Client: A tryptophan at the end of a run of arginines and lysines marks this site on an archaeal DUF504 domain-containing protein.

The target sequence is: MARLSKAKRVKRRWVGVRLKREPDREYLESEIQYLIPDSDLRLYDLQKDGQYSIAIIRVPLPDLPRFRMVSEECEWIEPLTTSGKIRLVRERLSIPKPPRRR

The starting minibinder is: GPPNAYLHSAGYFWYPFHQDEQERQERNAGLSPELADLHDRLDEEDDDDARAAIKAAIAKLQQ

Folding the sequences together gives this model.
Amino acid sequence: MARLSKAKRVKRRWVGVRLKREPDREYLESEIQYLIPDSDLRLYDLQKDGQYSIAIIRVPLPDLPRFRMVSEECEWIEPLTTSGKIRLVRERLSIPKPPRRR
Amino acid sequence: GPPNAYLHSAGYFWYPFHQDEQERQERNAGLSPELADLHDRLDEEDDDDARAAIKAAIAKLQQ
Repeated sequence: MARLSKAKRVKRRWVGVRLKREPDREYLESEIQYLIPDSDLRLYDLQKDGQYSIAIIRVPLPDLPRFRMVSEECEWIEPLTTSGKIRLVRERLSIPKPPRRR
Repeated sequence: GPPNAYLHSAGYFWYPFHQDEQERQERNAGLSPELADLHDRLDEEDDDDARAAIKAAIAKLQQ
């Protein structure tokens, strides 16, 4: 059984990436998780940009150096920008704000 | 340095990361731990309603 914890909130960073291929979202979420299996990586934005796709991945701050190392060896992912502000990453990538959900 | 270095892979990745962390530290300098945490949470938050609630909490603490 999982125990409730009073652990400190884990800070997160947002990494904008270019993807060399156009996998469906579910497949991509699985592939991203496999990059660092013990990390809480989350796929946020995903949209086409010509022959490539642009995405935003939420990375726990402690795992950011590992994510950099892994992505440098990964042929299908190219990190473009990183910030603690998700909206700044969207602005840098010229990604429109997601549609409002009720 | 080169004007678009931050748009290339490895150099861009680390350069914006260090700049982002420095800006966060400068903003948080002199803030209470609670207020600094709220600003960090606001940075990370994407939902408009959640952001509005965090902004209200910040404003209340700054009165």

How do they fit together?

Consultant: Every structure and binding outcome here is computed, and none is measured. The site is strongly positive, and the binder meets it with acids. In binder helix 3, D37 and E44 form salt bridges with target R9, and D40 with target K11. Binder E21, D46 and D48 pair with target R13, R90 and R87, respectively. Binder F13, W14 and F17 form an aromatic patch against target L64, R68, P79 and T82. Residues belong to the binder unless I call them the target's.

Client: Does E45→D + D46→Y + R51→N cost us anything in binding?

Consultant: Yes, predicted binding falls, and no reliable pose emerges. In the starting design, loop residue D46 rests on target I86 and pairs with target R90, E45 grazes the surface, and R51 in helix 4 lies against target R87. Tyrosine cannot keep that salt bridge, though any of the three mutations may contribute. The start remains the current lead.

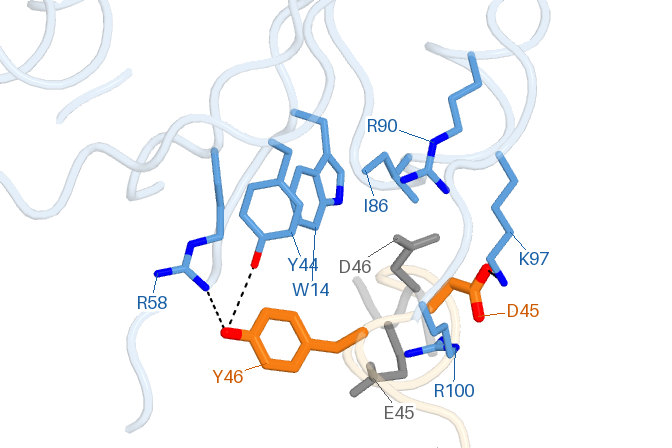
D46→Y and E45→D near target I86, R90 and K97, with old side chains gray, new ones orange and target residues blue. In every panel, a dashed line is a polar contact in that particular model; a bond that most other predictions lack is treated as absent in the text.

Client: Explain what E44→Q + E45→V does to binding.

Consultant: It impairs predicted binding, leaving the binder's placement uncertain. Besides pairing with target R9, E44 hydrogen-bonds to the backbone of target R12. Glutamine can hydrogen-bond but has no charge, and valine removes the neighboring acid, so reduced attraction to this basic stretch is a plausible cause.

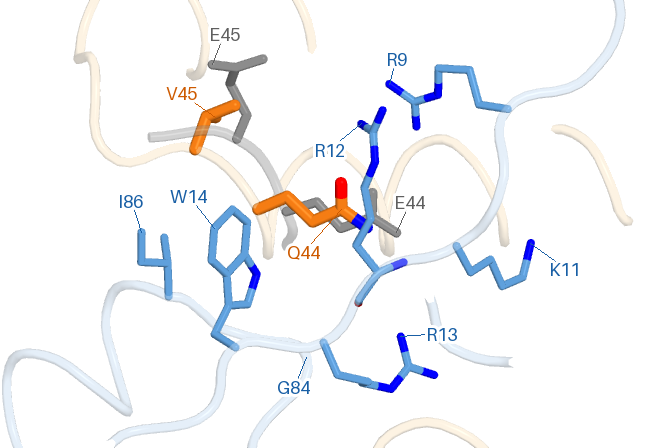
E44→Q and E45→V with target R9, R12 and I86.

Client: What consequence does Y6→F + S9→V + R51→D have?

Consultant: Modelled binding becomes weaker, with no dependable pose. In helix 1, Y6 only brushes target L80 and S9 has no steady partner. An acid at 51 might seem a better neighbor for target R87, but R51 also packs against that residue, which short aspartate may fail to do. The three effects cannot be separated.

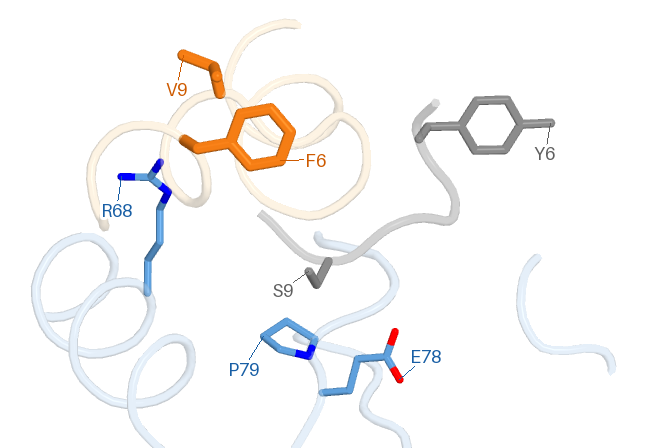
Y6→F and S9→V, laid onto the earlier design's pose, with target R68, E78 and P79.

Client: Does F13→A + D20→S help or hurt?

Consultant: Neither; predicted binding is about the same, so the current lead stays. Loop residue F13 lies against target R68, P79 and T82. Alanine instead touches target P79 and L80 and hydrogen-bonds through its backbone to target T82, while binder W14 gains target V15 and P79. These contacts may offset the missing ring. Position 20, in helix 2, skims target S83 either way.

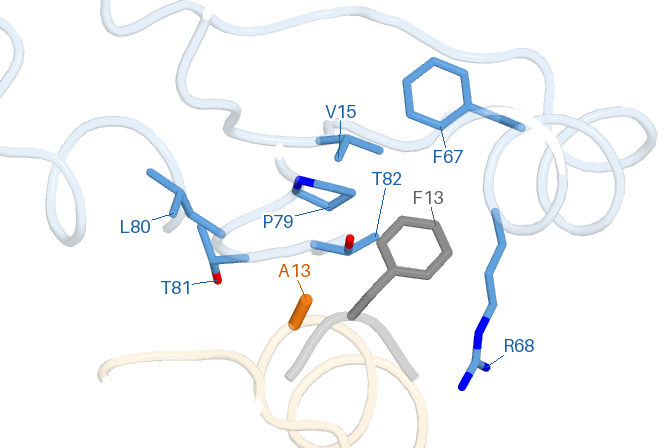
F13→A with target V15, R68, P79, L80 and T82.

Client: Quick sanity check on L7→P + D37→E + D48→E: gain, loss, or wash?

Consultant: A predicted wash, and it is not kept. The binder shifts, and position 7 in helix 1 loses its faint touch on target L80. The longer E37 reaches both target R9 and K11, E48 in helix 4 trades target R87 for K97, and D20 pairs with target R92. The acids seem to find other partners without net benefit.

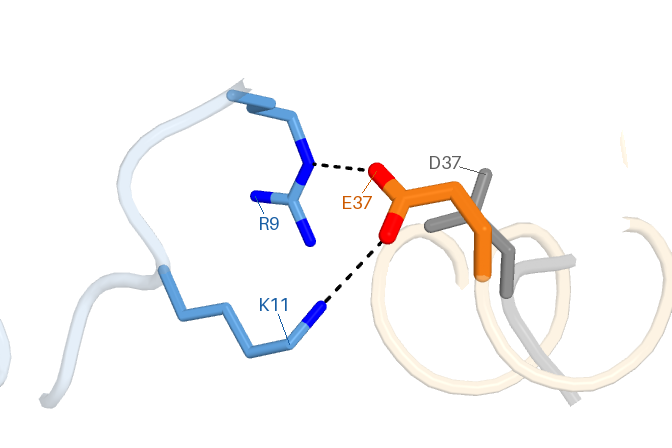
D37→E with target R9 and K11.

Client: Does L7→P + P33→G + D48→E cost us anything?

Consultant: Yes, a great deal of predicted binding, and the pose is unresolved. L7→P and D48→E are tolerated alongside D37→E, so the difference points to that mutation's absence or to P33→G. P33 has no steady target contact, but flexible glycine might loosen helix 3, which presents several acids.

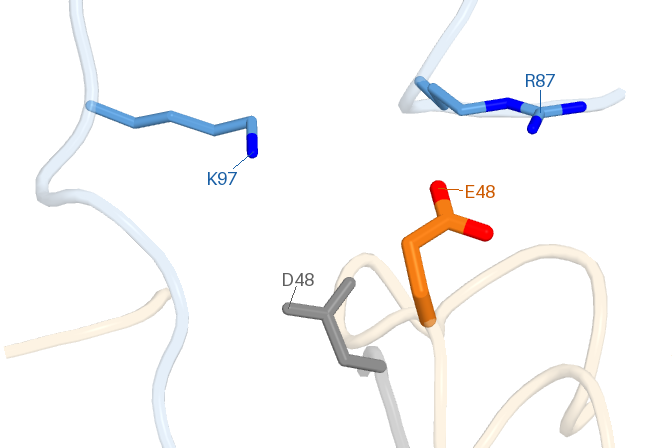
D48→E with target R87 and K97.

Client: Explain what Y6→V + D20→Q + D46→L does.

Consultant: It severely impairs modelled binding, and no trustworthy pose remains. Y6 and D20 make only glancing contacts, so I suspect D46→L most: it puts a hydrocarbon where an acid pairs with target R90. This variant does not isolate it, however.

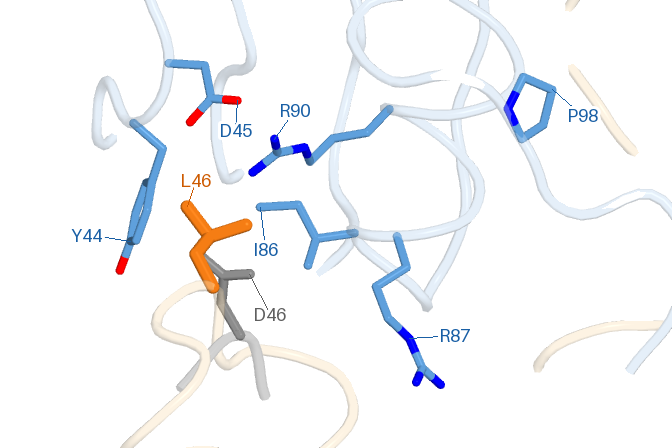
D46→L with target I86, R87 and R90.

Client: What follows from D43→V + E45→D + D47→E?

Consultant: Predicted binding becomes much weaker, without a settled placement. D43 in helix 3 leans on target K85 and shares a backbone hydrogen bond with target I86. Uncharged, branched valine may disturb that fit. The other mutations keep their charge in a loop that scarcely meets the target at those positions, though they could reshape it.

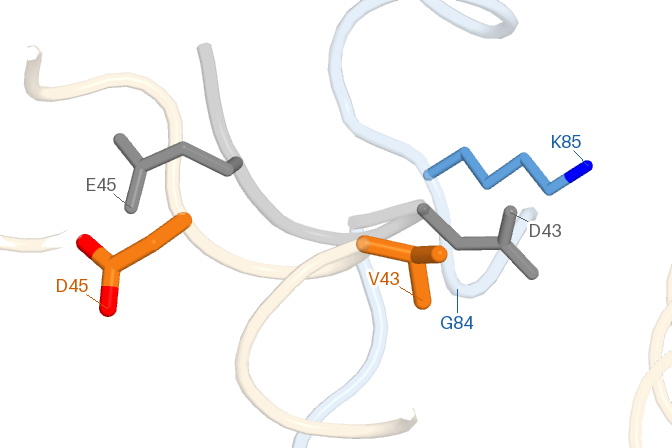
D43→V and E45→D with target G84 and K85.

Client: Does A10→K + Q22→R help or hurt?

Consultant: It helps greatly in the prediction, and this variant becomes the current lead. Neither position 10 in helix 1 nor 22 in helix 2 has a steady target contact, before or after. Elsewhere, D20 gains a salt bridge to target R92, and D49 to target R102. The new positive charges might stabilize this acidic binder's own fold, but direct contacts do not explain the gain.

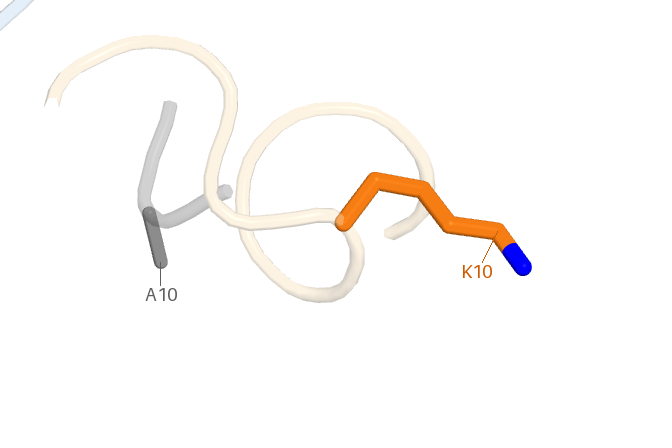
A10→K, with the old binder laid onto the new pose and no target residue close enough to draw.

Client: D40→V + D46→E: gain, loss, or wash?

Consultant: A large predicted loss, with no clear pose. Valine removes the acid that pairs with target K11. In the current lead, D46 bridges target R87 and R90 and makes a backbone hydrogen bond to the former. Glutamate keeps the charge but may be too long for that arrangement. Either mutation could be responsible.

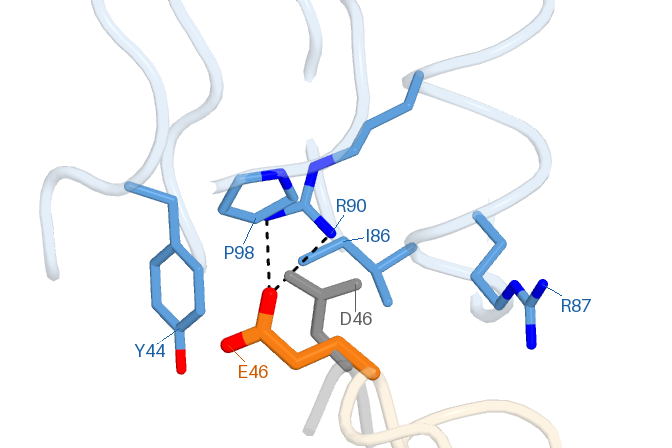
D46→E with target I86, R87 and R90.

Client: Is there a cost to P2→N + H39→Y + D49→E?

Consultant: Yes, computed binding drops. D49 in helix 4 pairs with target R102, whereas glutamate finds no steady partner despite its equal charge. Position 2 in the opening loop and position 39 in helix 3 make no lasting target contact in either form.

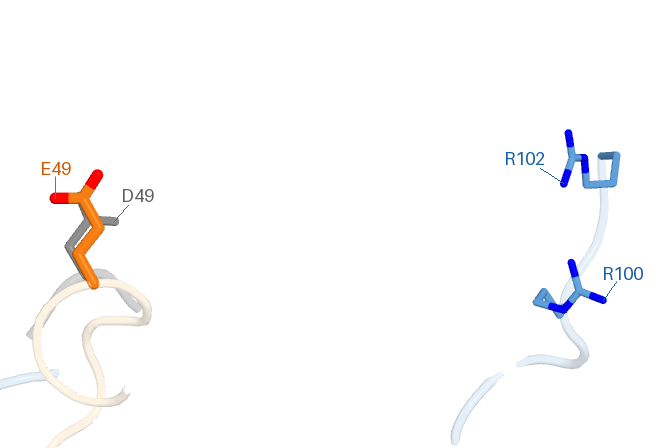
D49→E with target R100 and R102.

Client: Explain what P2→N + H39→Y does alone.

Consultant: It also impairs predicted binding relative to the current lead. Neither residue engages the target, yet the bridge from D49 to target R102 disappears again. The effect seems indirect, and D49→E is not needed to produce the setback.

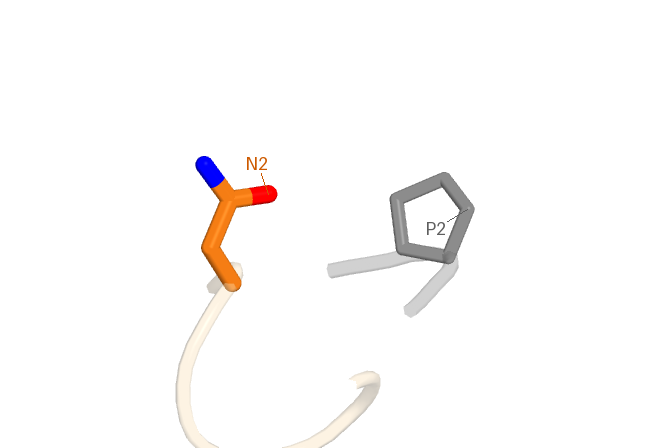
P2→N, with the old binder laid onto the new pose and no target residue within drawing range.

Client: What consequence does E45→V + D48→Q have?

Consultant: Binding is predicted to become far weaker. D48 bridges target R87 and K97, and neutral glutamine holds neither. Position 45 still only grazes target I86 and R87. As the binder shifts, E44 loses its hydrogen bond to target R12, and D46 settles against target R87, giving up its backbone bond there and its contact with target I86. This suggests that the acid at 48 helps position the whole segment, although valine may contribute.

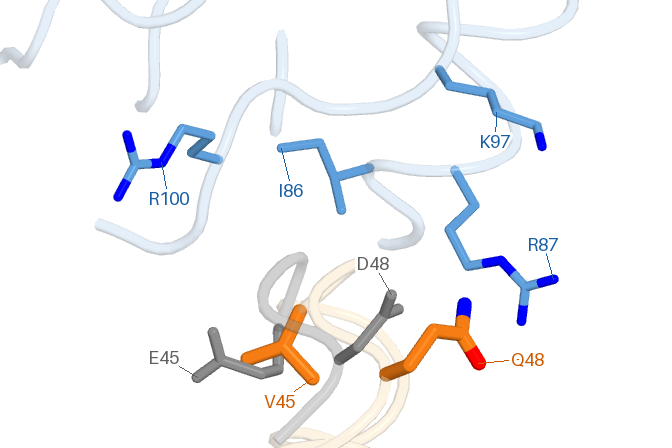
D48→Q and E45→V with target I86, R87 and K97.

Client: Does F17→L + D48→H help or hurt?

Consultant: It hurts predicted binding badly, and the binder cannot be placed with confidence. F17 in helix 2 sits against target R13, L64 and T82, a surface that smaller leucine may cover poorly. Histidine also removes the negative charge facing target R87 and K97, so two separate regions change at once.

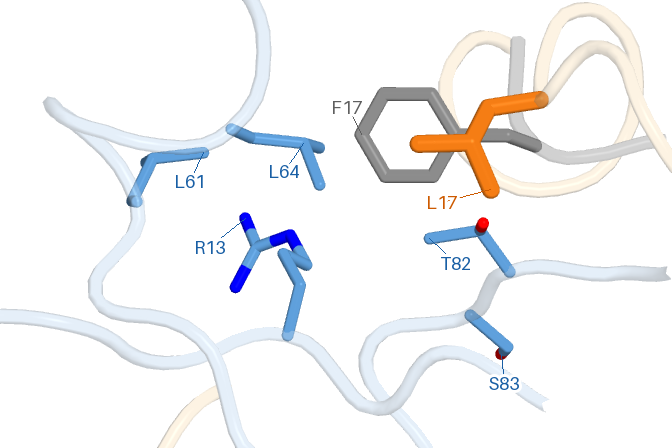
F17→L with target R13, L64 and T82.

Client: Quick check on H8→F + D37→E + Q62→A: gain, loss, or wash?

Consultant: A predicted loss. In helix 1, F8 reaches target L80 where histidine has no steady contact, and E37 adds target K11 to its pairing with target R9. Position 62 in helix 4 stays uninvolved, while D49 switches from target R102 to R100. These contacts do not readily explain the decline; adding contacts need not improve a design.

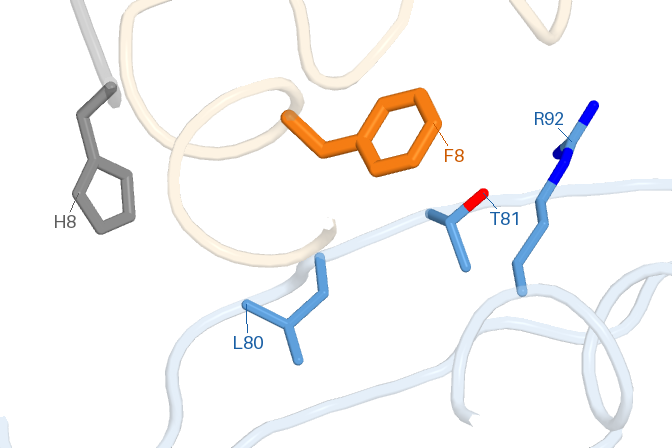
H8→F with target L80, T81 and R92, the old binder laid onto the new pose.

Client: Does H8→F + F13→R + E44→D cost us binding?

Consultant: Yes, the predicted cost is large, and no credible pose forms. H8 has no steady partner, but F13 lies against target P79 and T81 in the current lead. Since an earlier variant tolerates alanine there, arginine's charge or length is a likelier problem than losing the ring. Shortening E44 may also strain its links to target R9 and R12.

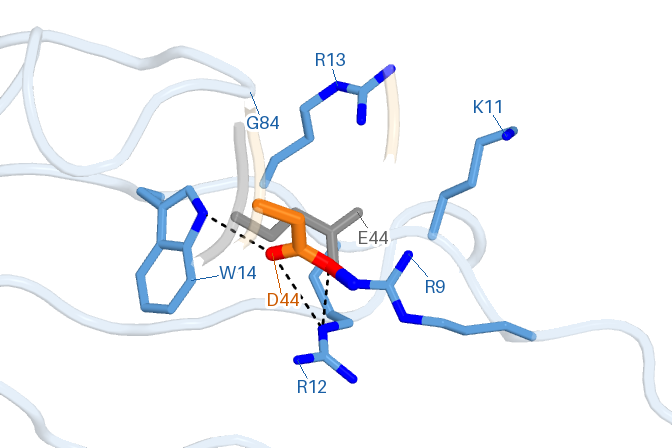
E44→D with target R9, R12 and W14.

Client: Explain what P2→N + P16→G + H39→Y does.

Consultant: It enhances predicted binding, and this variant becomes the current lead. The pose shifts: N2 now hydrogen-bonds to target S94, H8 meets target I54, and Y12 forms backbone hydrogen bonds with target L80 and T81. Y39 remains unengaged, and D49 loses target R102. Because P2→N + H39→Y alone fares worse, P16→G makes the difference in this background. Proline in this loop just brushes target R92, and glycine just brushes target T82 and R92, so its flexibility probably matters most, letting the loop settle along the target strand.

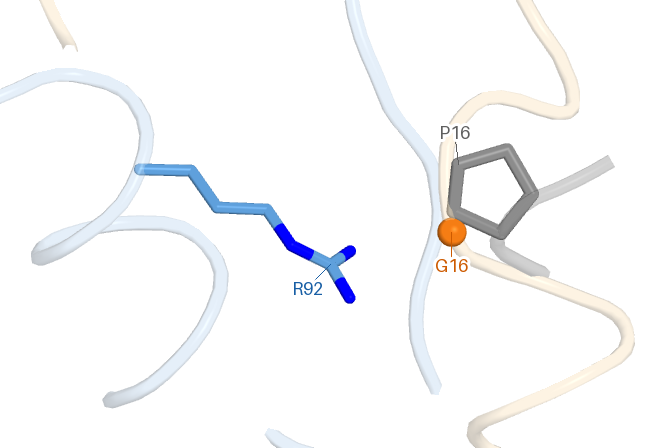
P16→G with target R92.

Client: Which design is best overall?

Consultant: The one carrying P2→N + A10→K + P16→G + Q22→R + H39→Y. It is predicted to bind far better than the start, with a confidently modelled interface.

Its sequence is: GNPNAYLHSKGYFWYGFHQDERERQERNAGLSPELADLYDRLDEEDDDDARAAIKAAIAKLQQ

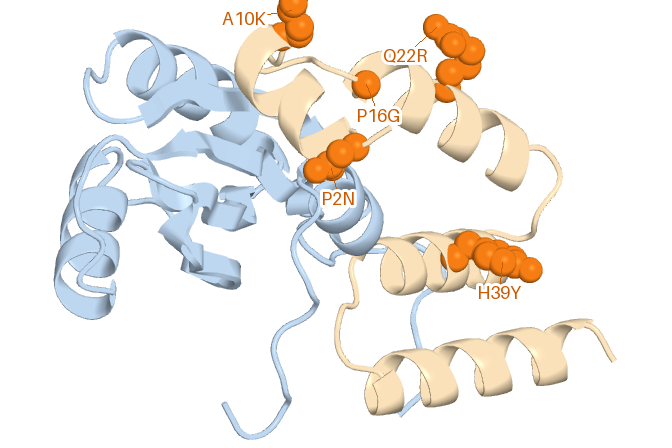
The whole final complex, with the target pale blue, the binder pale orange and side chains that differ from the start as orange spheres.

Client: What does this target want from a binder?

Consultant: The predictions favor acids matched to its basic residues: D37 and E44 for target R9, D40 for target K11, E21 for target R13, D20 for target R92, D46 for target R87 and R90, and D48 for target R87. E44 also rests against target R12 and W14, while D43 bonds to the backbone of target I86.

They also favor an aromatic patch with backbone pairing alongside it. F13, W14 and F17 gather around target L64, Y15 lies against target T81 and R92, and Y12 and F13 hydrogen-bond along the target strand from L80 to T82. Glycine at 16 appears to allow that fit, at least with N2 and Y39. K10 and R22 are favored as a pair, despite lacking steady target contacts.

The predictions argue against neutralizing the acids at 40, 43, 44, 46 or 48, changing their length at 44 or 46, putting arginine at 13, or shrinking F17. Each of those warnings comes from variants with several mutations, so the combinations are better evidence than any single position.